# Editing a nanobody against a Niabella response regulatory domain

The surface this nanobody covers is a patch of helices and loops where aromatic and aliphatic side chains lie among polar and charged ones. It belongs to a response regulatory domain-containing protein from Niabella. All structures and binding effects here are computed, and none has been tested by experiment.

Target: MKKDVLIIEDDNDTGYLVAYVLKGAHYEVRRGASASDLEFELSAKLPDVILLDIMLPDGNGIDLCRKIKKSKLTSHIPVIIMSAHQSGNLEAARADGFINKTFRIMEVIASVKRVC

Starting nanobody: QVQLVESGGGSVQAGGSLRLSCAASGTTDDILVLGWFRQAPGKEREGVAALRILSGRTYYADSVKGRFTVSLDNAKNTVYLQMNSLKPEDTALYYCAALVRFTSSLSDPSLYDYWGQGTQVTVSA

Predicted structure:
């Protein structure tokens, strides 16, 4: 039974590589590029893991993570934040993991495994 | 560890062509980007062209667009730079470089993990 990973990232090069790597590691992958896409994909099917970029065109991933963790419907879903910076805001958002956007392939796989 | 070896440099008259090769060896499965940089005397190293291995997306500096083409032979782990319509200002030491990490910038030399020794290209008027 494959785990379903939802990737929310507006940069196509980042999204392509992360999806490619996770598909190769035998995950099912859905991709969105915005806070609106996150809301749509969550309403369609709850994923097993969310990879969430901080900088989105219509929202902030830290705030979105906070919302996910406060909702009874979604609070169980692990959220991994993707960021270009090291950020202390991850604790306030209650994120389950972090990926620096300057990453090696194996860091993506390891981060998802750790929370699944 | 990745090792990069360039070849194909030389002298040519303006308007001519050269093809540079860069053979990668070692832990080449980790390579995400292969790129070309150049450095003219007294100038900083600048990005010329690069290729993302998995997607095939390419980058070219504005000064070489339409004249230079980067390509990859995956079976040989070799990246090529075809340089056409060469100009005297293309004269430089050309370096091959590799990234084993994802980065958004392909033109910033400070981000690249491995470098070749360089091959000289000289274009005479």
């Amino acid at each position: 039974m494959k785990k379903d990973v939802l990737i929310i990232e507006d940069d196509n090069d980042t999204g392509y590589l992360v999806a490619y790597v996770l598909k190769g590691a035998h995950y099912e992958v859905r991709r969105g590029a915005s806070a609106s896409d996150l809301e749509f994909e969550l309403s369609a099917k709850l994923p097993d893991v969310i990879l969430l970029d901080i900088m989105l065109p219509d929202g902030n991933g830290i705030d979105l993570c906070r919302k996910i963790k406060k909702s009874k419907l979604t609070s169980h879903i692990p959220v991994i934040i993707m960021s270009a910076h090291q950020s202390g805001n991850l604790e306030a958002a209650r994120a389950d993991g972090f990926i620096n956007k300057t990453f090696r392939i194996m860091e993506v796989i390891a981060s998802v495994k750790r929370v699944c | 560890q990745v090792q990069l070896v360039e070849s194909g440099g030389g002298s040519v008259q303006a308007g001519g062509s050269l093809r540079l090769s860069c053979a990668a060896s070692g832990t080449t499965d980790d390579i995400l980007v292969l790129g070309w940089f150049r450095q003219a005397p007294g100038k900083e190293r600048e990005g010329v062209a690069a290729l993302r291995i998995l997607s095939g997306r390419t980058y070219y500096a504005d000064s070489v667009k339409g004249r230079f083409t980067v390509s990859l032979d995956n079976a040989k782990n070799t990246v090529y730079l075809q340089m056409n319509s060469l100009k005297p200002e293309d004269t430089a030491l050309y370096y091959c470089a590799a990234l084993v990490r994802f980065t958004s910038s392909l033109s910033d030399p400070s981000l690249y993990d491995y470098w070749g020794q360089g091959t000289q290209v000289t274009v005479s008027a």

The patch comprises target D13, T14, Y16, L17, Y20 and I105 in helices, and D11 and K101 through R104 in loops. Numbering is sequential along each chain, following no antibody scheme. Each trial edits the parent sequence, meaning the best design so far.

## Trial 1: R52I

Problem. Binder R52, in CDR2, lies against target D13 and forms a salt bridge with it. What happens with isoleucine there?

Solution. The edit is predicted to be very harmful, and no reliable binding pose emerges. Isoleucine probably leaves the acidic D13 short of a partner. R52 stays.

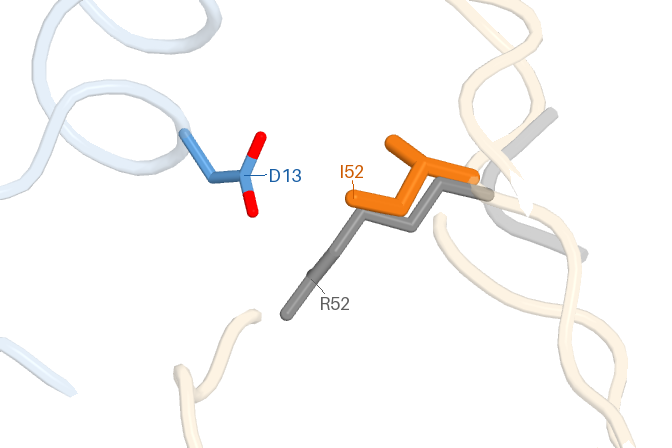
R52I beside target D13, with the old side chain gray, the new one orange and the target's residues blue. Only one of the repeated predictions is pictured each time, with dashes for its possible hydrogen bonds; the discussion ignores those that don't recur across predictions.

## Trial 2: T103V

Problem. Binder T103, in CDR3, only grazes target T102. Does trading its hydroxyl for a methyl matter?

Solution. The edit is predicted to be harmless, but gains nothing and is not kept. Valine brushes T102 just as lightly, suggesting that the hydroxyl contributes little.

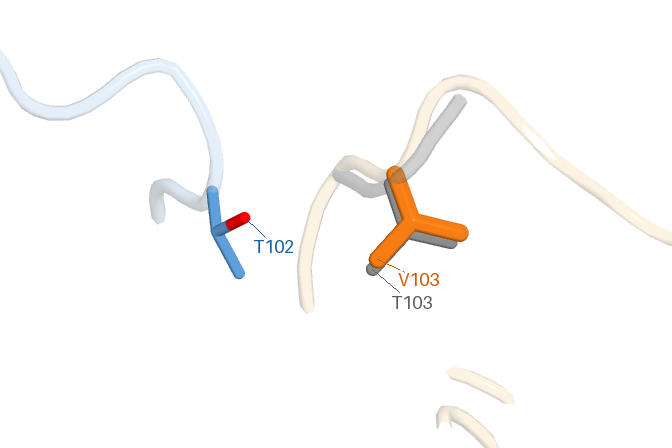
T103V beside target T102.

## Trial 3: L54I/F102G

Problem. Binder L54, in CDR2, rests on target Y20. Binder F102, in CDR3, contacts target D13, T14, L17 and F103, sharing a backbone hydrogen bond with the last. How do isoleucine and glycine fare in their places?

Solution. The pair comes out far behind in the prediction and is dropped. Its pose is uncertain. Losing the aromatic ring is a plausible cause, though this trial cannot separate the edits.

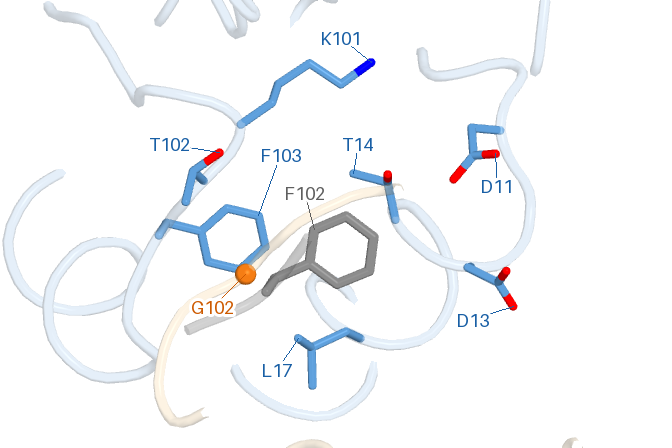
F102G, laid onto the earlier design's pose, near target D13, T14, L17 and F103.

## Trial 4: V100E

Problem. Binder V100, in CDR3, scarcely reaches target R104. What does a negative charge do here?

Solution. The variant is about level by the score, so V100 stays. E100 forms a salt bridge with target R104, but binder R101 also settles against that arginine. Repulsion between the positive charges may offset the new attraction.

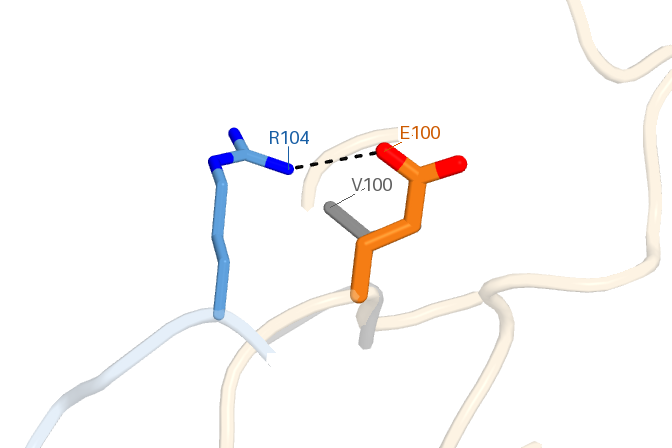
V100E beside target R104.

## Trial 5: S55Q

Problem. Binder S55, in CDR2, touches target Y16. How does the longer glutamine compare?

Solution. It comes out ahead in the prediction, and S55Q enters the parent sequence. Q55 still touches Y16, and now also lies against target D13 and hydrogen-bonds to its backbone. Binder L32 gains contact with target L17. Glutamine's reach probably delivers a polar group where serine cannot.

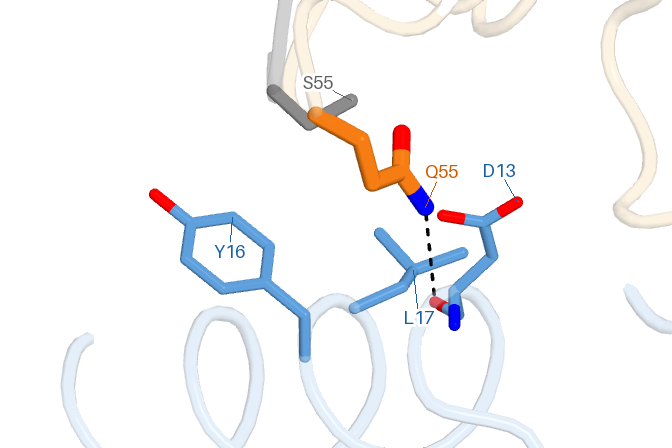
S55Q with target D13, Y16 and L17.

## Trial 6: R57K

Problem. Binder R57, in CDR2, sits against target D13 in a salt bridge. Is lysine equivalent?

Solution. Lysine is far inferior by the score and is not kept. K57 preserves both the contact and the salt bridge, while binder Q55 loses its packing against D13. That disturbance may contribute, but the contacts do not fully explain so large a drop.

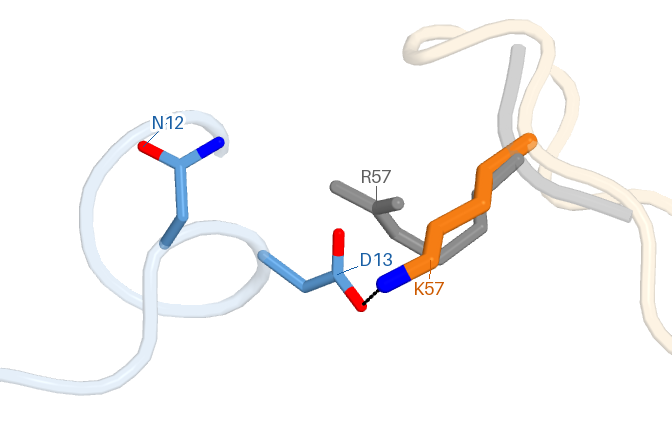
R57K with target N12 and D13.

## Trial 7: R52G

Problem. Glycine removes the binder side chain at 52, which pairs with target D13. What follows?

Solution. The variant badly underperforms in silico and is discarded. It cannot be placed reliably on the target. As with isoleucine, the missing salt bridge is a likely factor.

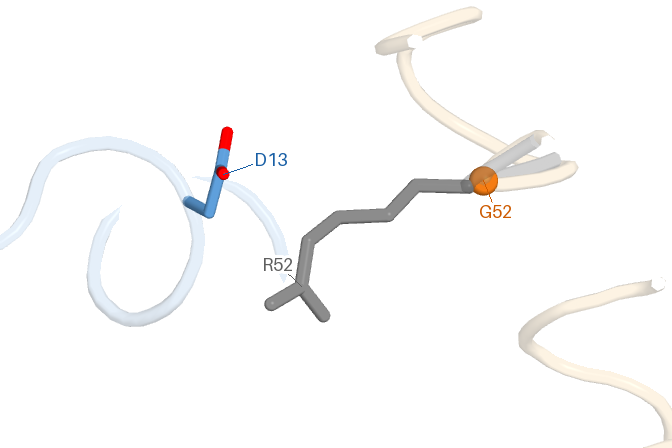
R52G, laid onto the earlier design's pose, beside target D13.

## Trial 8: R57K/F102Y

Problem. Binder R57 pairs with target D13, and binder F102 nestles among target D13, T14, L17 and F103. What comes of combining lysine at 57 with a hydroxyl on the ring at 102?

Solution. The pair is predicted to be very harmful and is rejected, with no dependable pose. R57K is already a large setback alone, so tyrosine's own effect remains unknown.

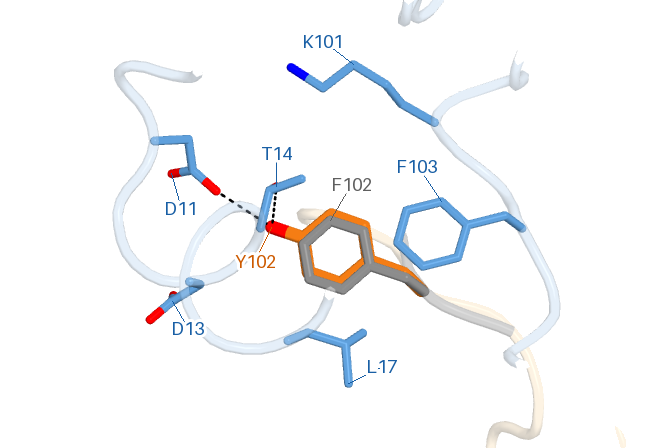
F102Y among target D11, D13, T14, L17, K101 and F103.

## Trial 9: R52K

Problem. Lysine keeps the positive charge that binder R52 offers target D13. How does it fare?

Solution. It falls far behind in the prediction, and R52 is retained. No convincing pose is found. Charge alone seems insufficient: arginine's length and its flat guanidinium group, well shaped for a carboxylate, may both matter.

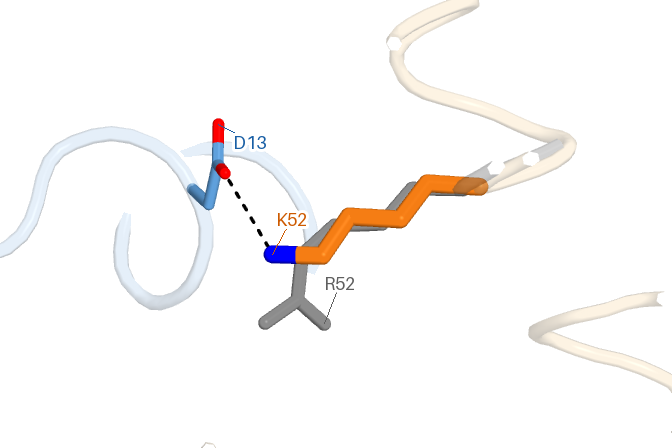
R52K beside target D13.

## Trial 10: Q55T/R57S

Problem. Binder Q55 touches target D13 and Y16 and bonds to the D13 backbone, while binder R57 pairs with the D13 side chain. What if both become short hydroxyl-bearing residues?

Solution. The variant is far inferior by the score and is set aside. Its placement is unresolved. Threonine may be too short for glutamine's hydrogen bond, but this trial alone cannot assign the loss.

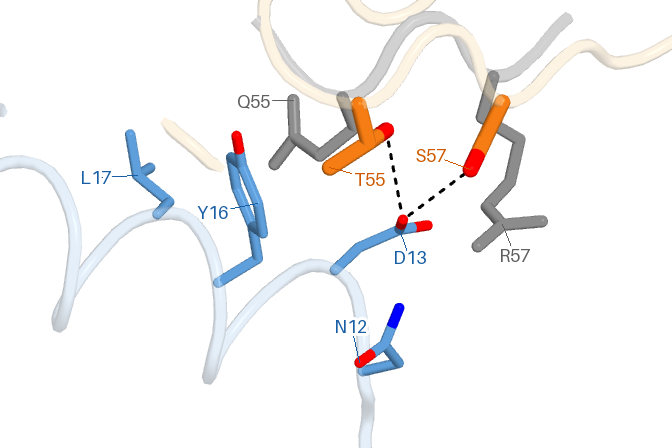
Q55T/R57S with target N12, D13, Y16 and L17.

## Trial 11: L32I

Problem. Binder L32, in CDR1, makes hydrophobic contact with target L17 and I105. Does its isomer behave differently?

Solution. Isoleucine is predicted to be very harmful, so L32 stays. There is no trustworthy pose to inspect, but branching nearer the backbone may fit poorly here or alter the loop.

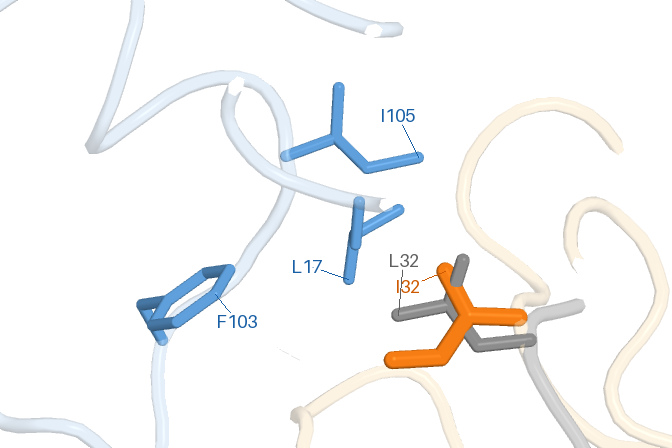
L32I with target L17, F103 and I105.

## Trial 12: Q55F

Problem. Binder Q55 lies against target Y16 and D13, hydrogen-bonding to the latter's backbone. How does an aromatic ring do in its place?

Solution. Phenylalanine underperforms by a wide margin in silico, and Q55 stays. The pose is uncertain. The ring cannot supply the amide's hydrogen bond and may also be too bulky.

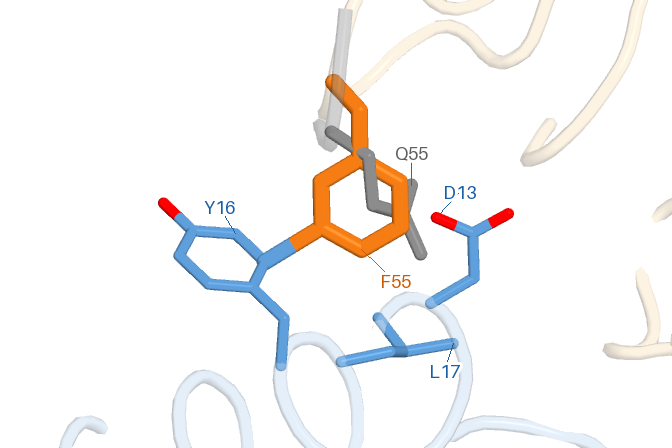
Q55F with target D13, Y16 and L17.

## Trial 13: L32I/R57H

Problem. Binder L32 contacts target L17 and I105, and binder R57 pairs with target D13. What results from isoleucine and histidine together?

Solution. The pair comes out far behind in the prediction and is dropped, without a reliable pose. L32I could account for this by itself, so little can be inferred about histidine.

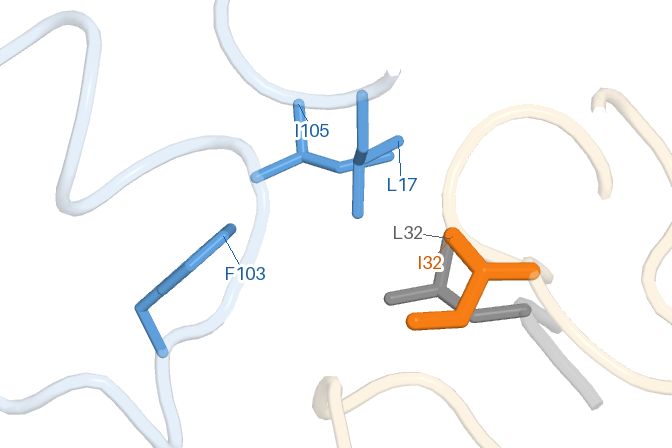
L32I near target L17, F103 and I105.

## Trial 14: R57S

Problem. Binder R57 forms a salt bridge with target D13. What does small, neutral serine do as the only edit?

Solution. It strongly outperforms the parent sequence in silico, and R57S is carried forward. S57 hydrogen-bonds to D13. With binder R52 already supplying a positive charge, a compact partner may relieve crowding or repulsion around that aspartate. The result also implicates Q55T in trial 10, at least alongside S57.

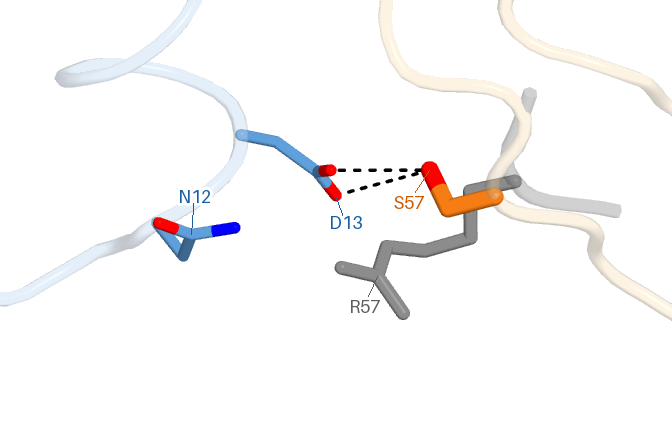
R57S with target N12 and D13.

## Trial 15: L54M/R101N

Problem. Binder L54 touches target Y20, while binder R101, in CDR3, lies along target T102 and F103. How do methionine and asparagine compare?

Solution. Together they are far inferior by the score, and neither is kept. No pose is convincing. Methionine's flexibility or asparagine's shorter, uncharged side chain could be responsible.

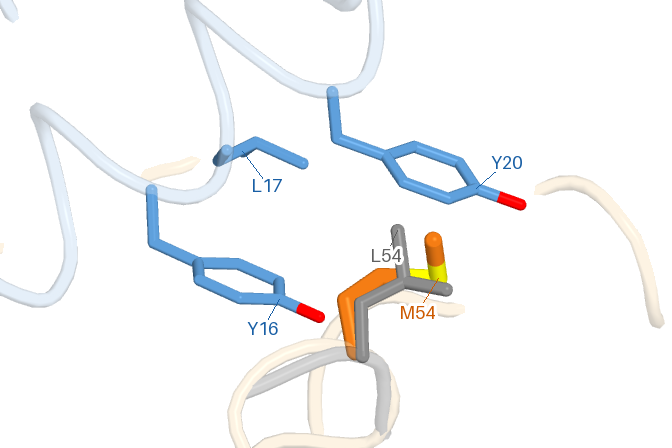
L54M with target Y16, L17 and Y20.

## Trial 16: F102L

Problem. Binder F102 spans target D13, T14, L17 and F103. What happens with leucine, also hydrophobic but smaller?

Solution. The edit is predicted to be very harmful, so F102 remains. The variant lacks a dependable pose. Leucine could in principle keep the backbone hydrogen bond, which suggests that the broad, flat ring itself matters.

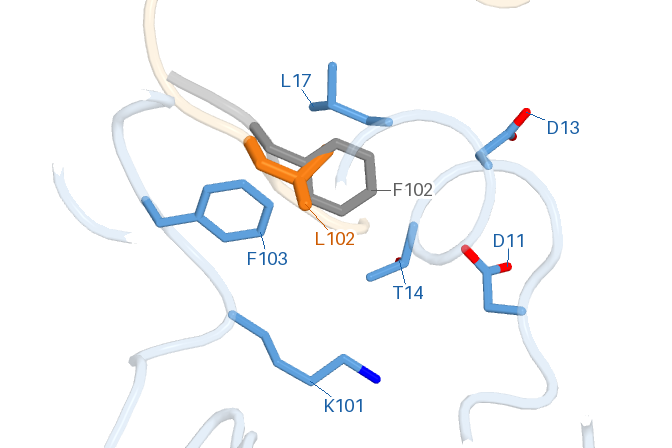
F102L, laid onto the earlier design's pose, near target D13, T14, L17 and F103.

## Trial 17: L54V/R101K

Problem. Binder L54 meets target Y20, and binder R101 meets target T102 and F103. What is the effect of somewhat smaller residues with similar chemistry?

Solution. The pair is predicted to be helpful and joins the parent sequence. V54 contacts target Y16 and L17 as well as Y20, while K101 lies against target T102 and R104. Valine may let CDR2 sit closer to the helix, but neither edit can be credited alone.

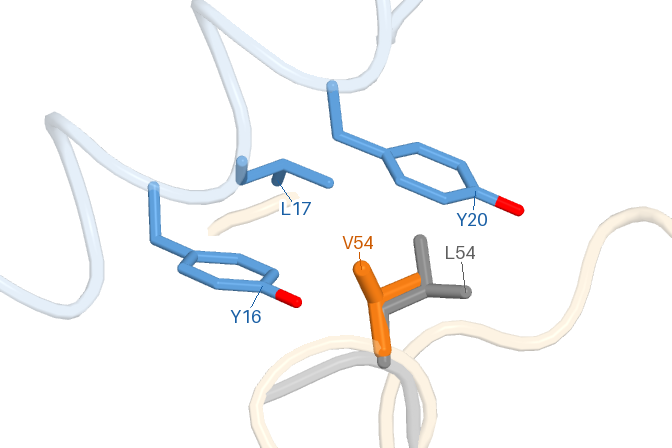
L54V with target Y16, L17 and Y20.

## Trial 18: V54I

Problem. Binder V54 sits against target Y16, L17 and Y20. Does an extra carbon change anything?

Solution. The prediction is roughly a tie, and V54 stays. I54 touches the same residues, while binder L32 loses contact with target L17. The site appears to accept either beta-branched side chain.

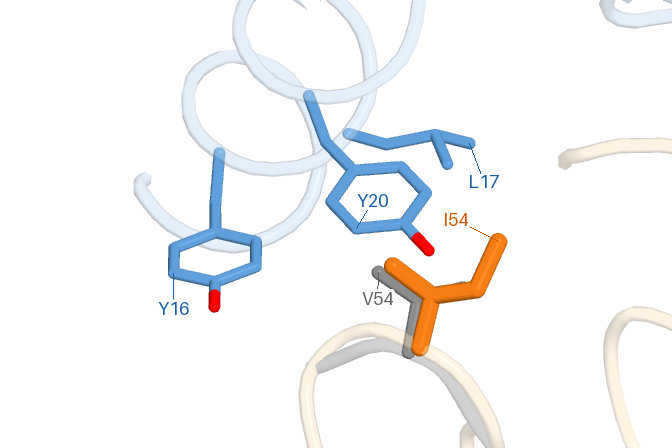
V54I with target Y16, L17 and Y20.

## The resulting design and what the target wants

The best design overall carries L54V/S55Q/R57S/R101K. It comes out far ahead of the start in the prediction, and its interface is modeled with confidence.

Final nanobody: QVQLVESGGGSVQAGGSLRLSCAASGTTDDILVLGWFRQAPGKEREGVAALRIVQGSTYYADSVKGRFTVSLDNAKNTVYLQMNSLKPEDTALYYCAALVKFTSSLSDPSLYDYWGQGTQVTVSA

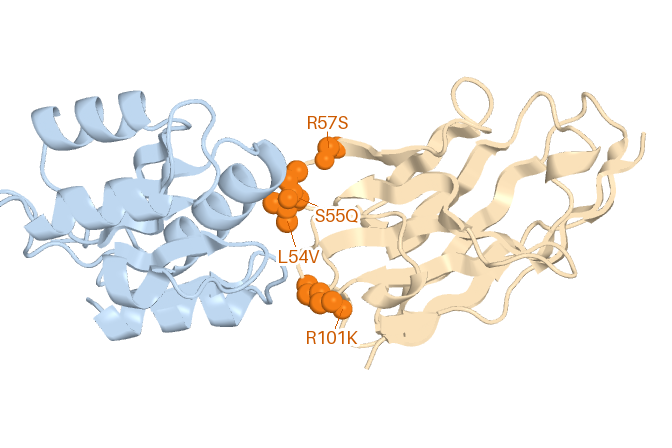
The whole final complex, with the target pale blue, the binder pale orange and side chains that differ from the start as orange spheres.

The predictions favor a specific polar arrangement around target D13: arginine at binder 52 for the salt bridge, glutamine at 55 to reach the backbone, and serine at 57 for a hydrogen bond.

Beside it, they favor hydrophobic side chains of particular shapes. Binder F102 covers target T14, L17 and F103, binder L32 meets target L17 and I105, and valine or isoleucine at binder 54 faces target Y16, L17 and Y20. Lysine at binder 101 is supported only together with a change at 54, while the edits tried at binder 100 and 103 make little difference.

The edits to avoid, by these predictions, are replacing binder R52, shrinking F102, and putting threonine or phenylalanine at 55. Chemical resemblance is no safeguard on this surface, since R52K, R57K and L32I each carry a large predicted cost.